# Side-chain swaps in a nanobody against a WbuC-family cupin

The target was a cupin fold metalloprotein of the WbuC family from Atopomonas hussainii.

Target sequence: MPVQLLEPALLAELQAQAASNPRGRQHHNLHAMDEPCHRLLVVLTSDTYIAPHAHFSASKAETLLALRGRVGLTLWSADGQVQQRVLLSPEGTLGVDVPPEQFHSLIALDAQCLIFECKAGPYVPLAEHEFAHWAPREGEAGVGEFLAAECAAFAEVLDA

Starting nanobody: QVQLQESGGGLVQAGGSLRLSCAAAGRTFNITFMGWFRQAPGKEREFVGTMFFRQGKIYYADSVKGRFIISRDNAKNTVYLQMNSLKPEDTAVYYCAARVIDPESGRLSFYWGQGTQVTVSS

Structure prediction before any mutation:
Amino acid sequence: MPVQLLEPALLAELQAQAASNPRGRQHHNLHAMDEPCHRLLVVLTSDTYIAPHAHFSASKAETLLALRGRVGLTLWSADGQVQQRVLLSPEGTLGVDVPPEQFHSLIALDAQCLIFECKAGPYVPLAEHEFAHWAPREGEAGVGEFLAAECAAFAEVLDA
Amino acid sequence: QVQLQESGGGLVQAGGSLRLSCAAAGRTFNITFMGWFRQAPGKEREFVGTMFFRQGKIYYADSVKGRFIISRDNAKNTVYLQMNSLKPEDTAVYYCAARVIDPESGRLSFYWGQGTQVTVSS
């Protein structure tokens, strides 16, 4: 298996792909989907919507590191109450280790955001109960409202 | 800094139409989205709709879907809200909101307008 270097050219390409991506983000997997250790890069843009979700399997904790830009992390209770809003950045709180059953969502707070994500494999699609029932799925009509509200909430956090 | 100015509000009879405008002025480089919220007397501010500029996606609250249309004039950094088939429950102060990329820092900043009154009489 070849060594994969995370060079500036790769990062620039991922940013360009995210900019043209209808989903407003770009994933880059460093793993096959059946590997026991998943490692990936995610580029976030101002348009990115990551639906609030949690992994319920005891083995499915995940670590997120902000490698570039500021990222707004919201931790939610299972019934949709905000538990905490956290600013992740390379210069501040670098990342988060999210345990199983912890609902969370992310938004970009800078135009160019890059996250490294590590989690257990193999890939298993989220079950219905792993998505927050009080929030829209990606592509649903409620996305614009949810994202706009989170942007407004983090504007207040940043002003504090 | 960015200033948002709403205009086009007023009094209209039920079933009528109004067109609101929101013009962004100041350091208006790279607006990422503009949208509308409204607040009726005694109620909390609620989402009306928003346009995400890069992908052109437009989202509406269920209560206005099919009746309100958001459109844009790129040359003027202006977003419009065409409100058709107006109902008394649409009576509210309508606020524009925008998210803007600061070209020097790359920050995403969020701005509110001062609001424009829409009154729908039965």

All structures and binding changes here came from computation, not experiment. Nanobody residues are numbered sequentially, without an antibody scheme.

The binder's aromatic residues Phe33, Phe37, Phe47, Phe52, Tyr59, Phe110 and Trp112 lay along a mostly helical stretch of the target, from Ala141 to Ala155. Its CDR3 ran beside target loop residues Leu109 to Ala111, making backbone hydrogen bonds, while Arg54 in CDR2 reached the backbone of target Ala19. Each round was compared with the template, the best design up to that point.

## Round 1: Leu108 to Asn

Leu108 to Asn: predicted binding deteriorated sharply, and the template was kept. This CDR3 leucine had packed against target Ser46, Leu109 and Asp110. Asparagine preserved the backbone pairing with Leu109 and added hydrogen bonds to Ser46, Arg70 and the Leu109 backbone. Burying an amide costs it its bonds to water, but the contacts alone did not explain the loss.

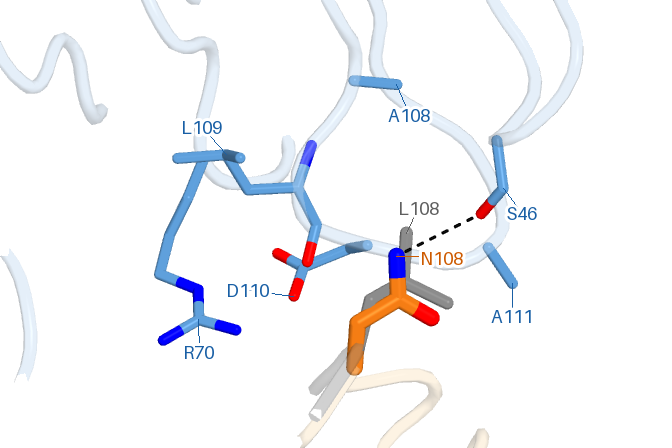
Leu108 to Asn, with the old side chain gray, the new one orange, and target residues including Ser46, Leu109 and Asp110 blue. Each close-up shows one of several predicted models, with close polar atoms joined by dashes; the description keeps to bonds found in a majority of the models.

## Round 2: Arg99 to Tyr

With Arg99 to Tyr adopted, the target was expected to be held about as tightly, so the template stood. Both side chains at this CDR3 position rested on target Cys151, and tyrosine also hydrogen-bonded to the backbone of target Ala108. Elsewhere, binder Arg54 gained a bond to target Asn21, while binder Gln55 left target Asp47. These changes may have offset one another.

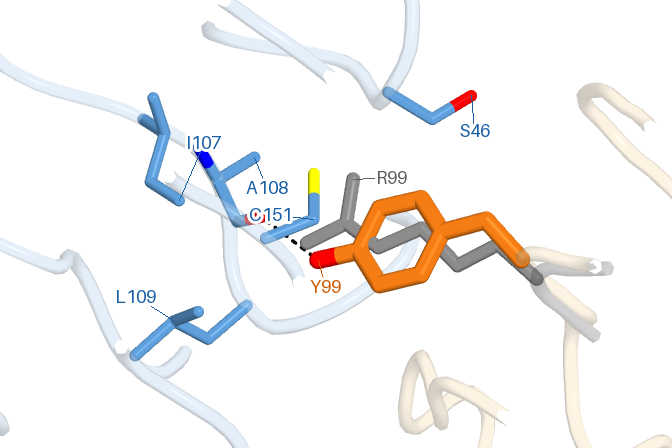
Arg99 to Tyr near target Ala108 and Cys151.

## Round 3: Phe52 to Val

When Phe52 was swapped to Val, modelled binding went down steeply, and the swap was dropped. The CDR2 ring had covered target Gly144 and Leu147, whereas valine made no lasting contact. Binder Gln55 also lost target Asp47. Glycine leaves a helix surface open for a flat ring, and valine was probably too short to reach it.

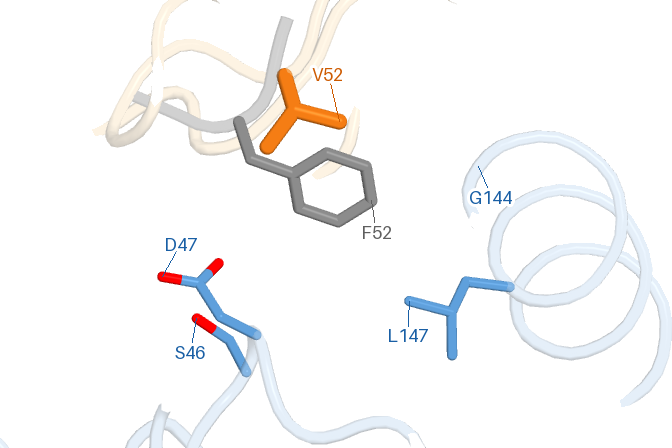
Phe52 to Val beside target Gly144 and Leu147.

## Round 4: Phe33 to Trp

Phe33 to Trp: computed binding fell far below that of the template, which stayed. In CDR1, phenylalanine had touched both Ala148 and Cys151 on the target helix, but tryptophan kept only Ala148. The larger ring apparently could not settle into the same space.

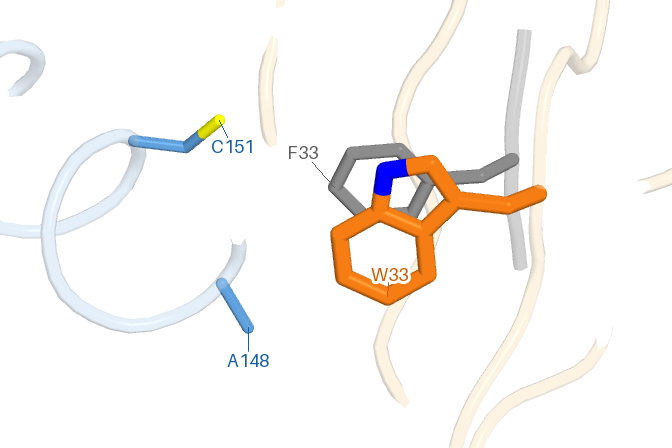
Phe33 to Trp beside target Ala148 and Cys151.

## Round 5: Phe110 to Val

With Phe110 to Val in place, the predicted hold on the target was much weaker, and the swap was discarded. The CDR3 phenylalanine had spanned target Cys151, Ala152 and Ala155. Valine lost Ala152, which binder Phe37 picked up instead. A small branched side chain seemed a poor substitute for a broad ring on this nonpolar patch.

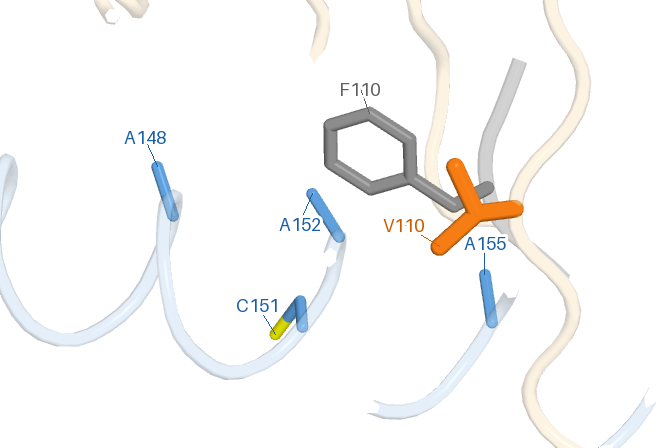
Phe110 to Val against target Cys151, Ala152 and Ala155.

## Round 6: Arg107 to Gln

Swapping Arg107 to Gln made predicted binding go down, so the template was unchanged. This CDR3 arginine had lain against target Arg70, putting two positive charges close together. Glutamine removed that repulsion and still packed on Arg70, so the contacts offered no clear reason for the decline.

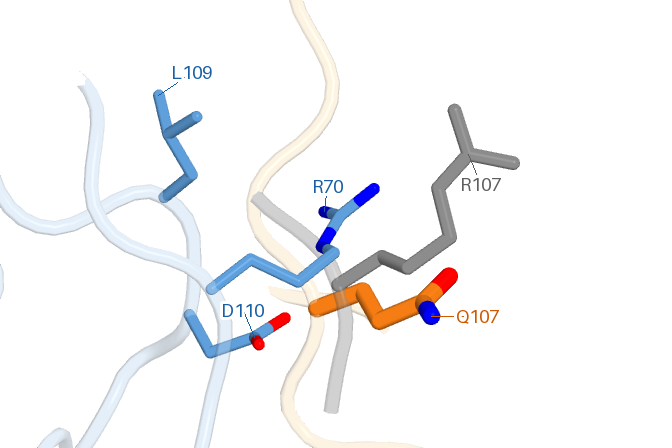
Arg107 to Gln near target Arg70 and Asp110.

## Round 7: Phe110 to Tyr

Phe110 to Tyr: modelled binding deteriorated greatly, and phenylalanine was retained. The variant could not be placed on the target with confidence, so its contacts were unknown. Tyrosine adds only a hydroxyl, which may have lacked room or a hydrogen-bond partner around target Cys151, Ala152 and Ala155.

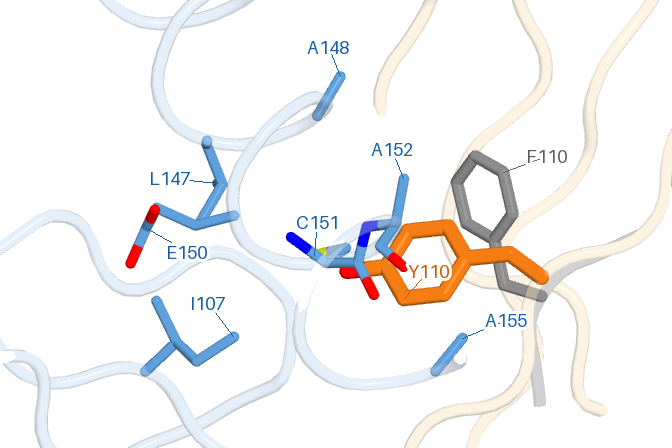
Phe110 to Tyr, laid onto the earlier design's pose, near target Cys151, Ala152 and Ala155.

## Round 8: Arg99 to Asn

Once Arg99 to Asn was made, the target was predicted to be held more tightly, and this variant became the template. Asparagine only grazed target Cys151, where arginine had packed, while the backbone of binder Leu108 gained a hydrogen bond to target Arg70. Since bulky tyrosine had made no difference, the shorter side chain may have let CDR3 settle closer.

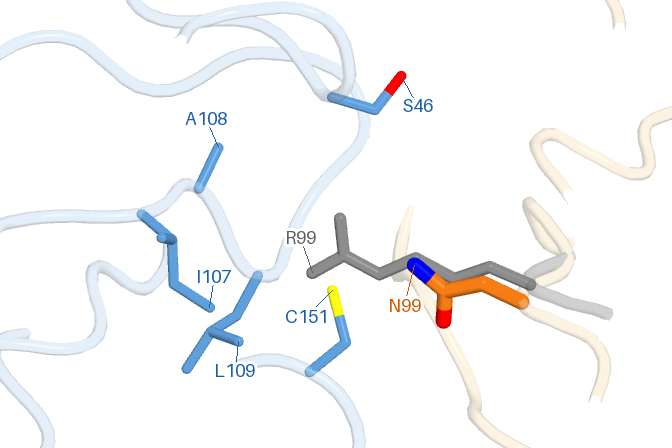
Arg99 to Asn near target Ala108, Leu109 and Cys151.

## Round 9: Thr32 to Val and Leu108 to Asn

When Thr32 to Val and Leu108 to Asn were made together, computed binding went up, and both entered the template. In CDR1, valine packed against target Ser46, which threonine had by then only brushed. Binder Asn108 hydrogen-bonded to Ser46 and the target Ala111 backbone, kept the backbone bonds to Arg70 and Leu109, and added one to Asp110. Binder Arg107 also formed a salt bridge with Asp110.

Neither swap could be credited alone. Leu108 to Asn had fared badly in round 1, so its effect probably depended on Val32, Asn99 or both.

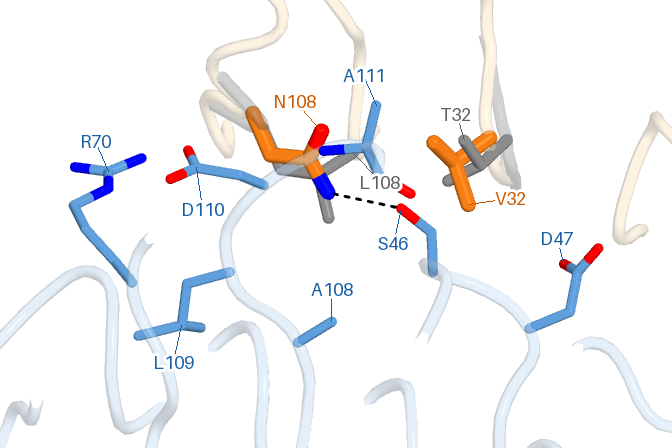
Thr32 to Val and Leu108 to Asn around target Ser46, Arg70 and Leu109 to Ala111.

## Round 10: Asn108 to Asp

Asn108 to Asp: predicted binding dropped far below the template's, and asparagine stayed. No reliable pose emerged. Aspartate is similar in shape but cannot donate the side-chain hydrogen bond that asparagine had probably offered the target Ala111 backbone. Its negative charge may also have been unwelcome beside target Asp110.

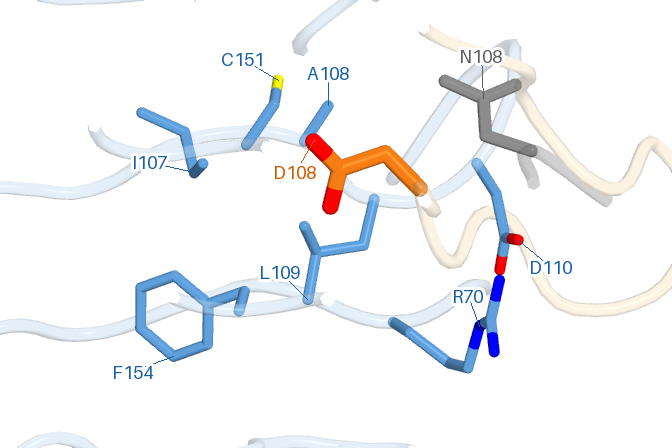
Asn108 to Asp, laid onto the earlier design's pose, near target Arg70, Leu109 and Asp110.

## Round 11: Asn108 to Phe

With Asn108 to Phe, the target was expected to be held more weakly, and the swap was set aside. The ring packed on target Ser46 and Ala108 through Ala111, but of asparagine's hydrogen bonds only the backbone pairing with Leu109 survived. Binder Asn99 gained contact with target Cys151, while binder Phe37 and Phe47 left target Ala148 and the Arg107 salt bridge broke. The added bulk may have shifted the wider interface.

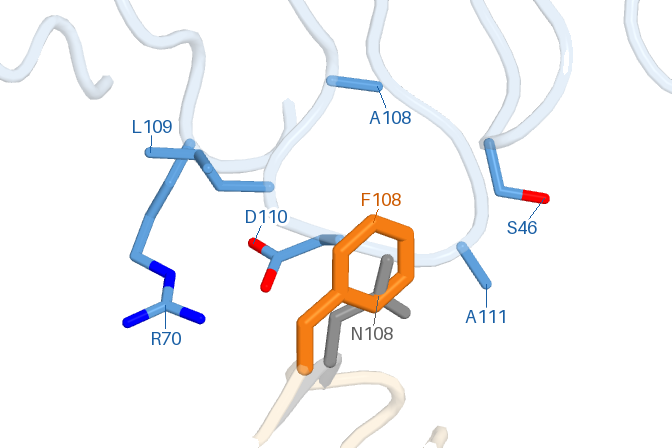
Asn108 to Phe among target Ser46, Arg70 and Ala108 to Ala111.

## Round 12: Phe110 to Arg

Changing Phe110 to Arg sent modelled binding down sharply, leaving the template as it was. The variant had no trustworthy pose. Target Cys151, Ala152 and Ala155 offer nothing to balance a positive charge. Together with valine and tyrosine, this suggested that the patch suited a large, wholly nonpolar ring.

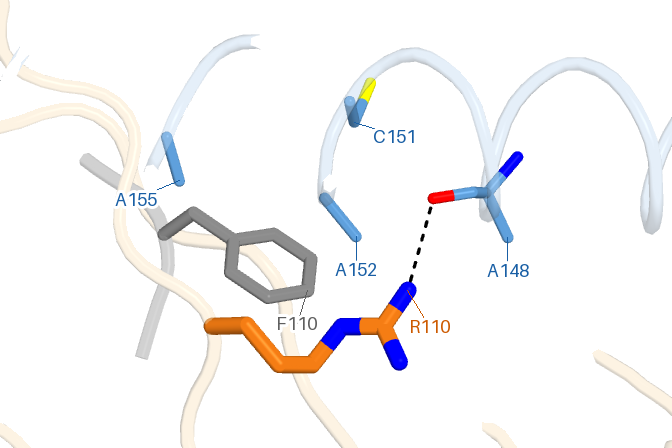
Phe110 to Arg near target Cys151, Ala152 and Ala155.

## Round 13: Arg107 to Gly

Arg107 to Gly: computed binding deteriorated markedly, and the swap was not kept. Glycine gave up the packing on target Arg70 and the salt bridge, and scarcely reached target Asp110. The backbone bond from binder Asn108 to Asp110 also disappeared. Glycine's flexibility may have loosened this part of CDR3.

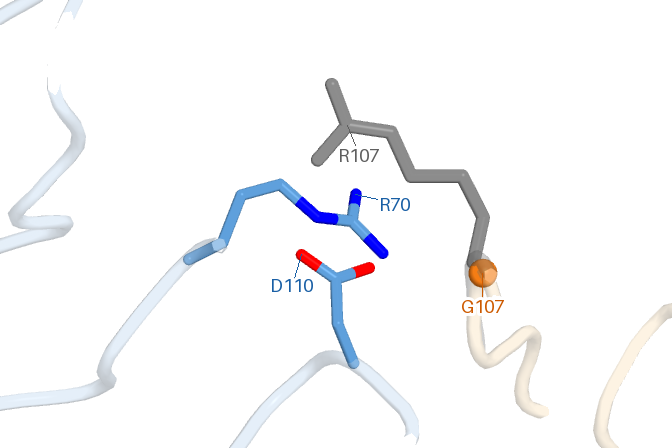
Arg107 to Gly beside target Arg70 and Asp110.

## Round 14: Ile101 to Thr

With Ile101 to Thr adopted, the predicted hold on the target tightened, giving a new template. Isoleucine in CDR3 had packed on target Ala111, while threonine made only glancing contact. The contacts did not account for the gain, though a smaller, more polar side chain might sit more comfortably here.

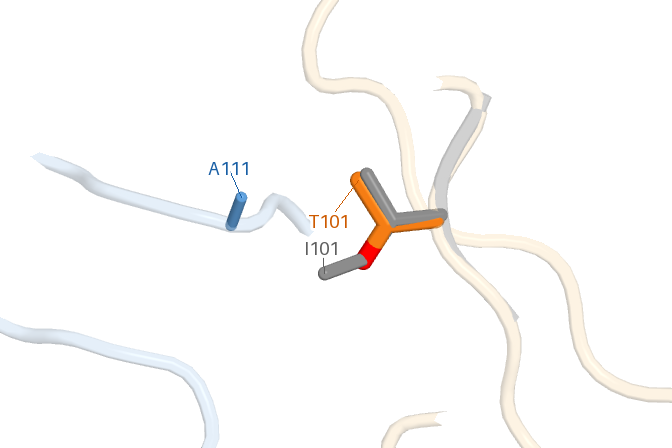
Ile101 to Thr beside target Ala111.

## Round 15: Arg107 to Ile

When Arg107 was swapped to Ile, modelled binding stayed about level, and arginine was retained. Isoleucine only skimmed target Arg70 and Asp110, losing both the charge repulsion and the salt bridge. The bridge therefore seemed dispensable. Isoleucine's branched side chain may have steadied the loop better than glycine or glutamine, although those were tried on earlier templates.

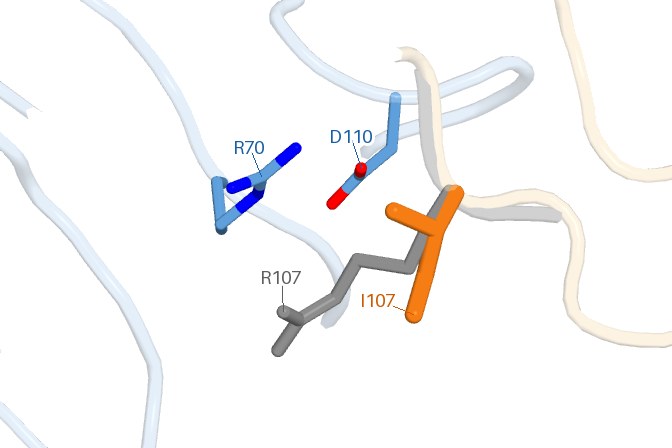
Arg107 to Ile beside target Arg70 and Asp110.

## Round 16: Tyr59 to Trp

Tyr59 to Trp: predicted binding held roughly steady, and tyrosine stayed. Both rings at this CDR2 position lay on target Ala141, Val143 and Gly144. The surface seemed open enough to accept a larger ring without rewarding it.

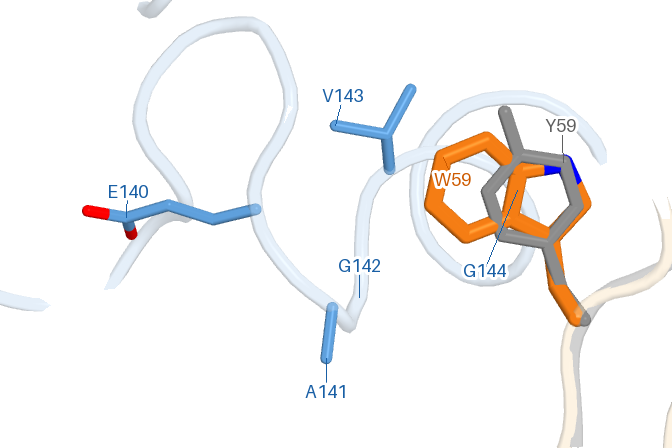
Tyr59 to Trp over target Ala141, Val143 and Gly144.

## What this target wants from a binder

The best design came from round 14 and carried Thr32 to Val, Arg99 to Asn, Ile101 to Thr and Leu108 to Asn. It was predicted to bind far better than the start, with a confidently modelled interface.

Final nanobody: QVQLQESGGGLVQAGGSLRLSCAAAGRTFNIVFMGWFRQAPGKEREFVGTMFFRQGKIYYADSVKGRFIISRDNAKNTVYLQMNSLKPEDTAVYYCAANVTDPESGRNSFYWGQGTQVTVSS

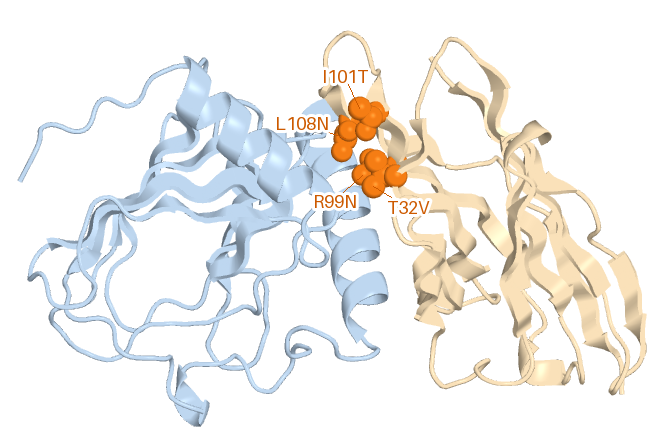
The final complex, with the target pale blue, the binder pale orange and the side chains that differ from the start as orange spheres.

The predictions favored well-fitted aromatic rings along the target helix: binder Phe52 over Gly144 and Leu147, Phe33 over Ala148 and Cys151, and Phe110 over Cys151, Ala152 and Ala155. Binder position 59 accepted tyrosine or tryptophan. Framework residues Phe37, Phe47 and Trp112 also lined this surface but were never varied.

Against the target's Leu109 to Ala111 loop, the predictions favored backbone hydrogen bonds from CDR3 and small polar residues at binder positions 99 and 101. A neutral amide suited position 108, but was favored only in the company of Val32 and Asn99. Position 107 took arginine or isoleucine about equally.

They argued against shrinking the binder's rings at 52 or 110, enlarging the one at 33, or adding a hydroxyl or charge at 110. Aspartate or phenylalanine at 108, and glycine or glutamine at 107, were also disfavored.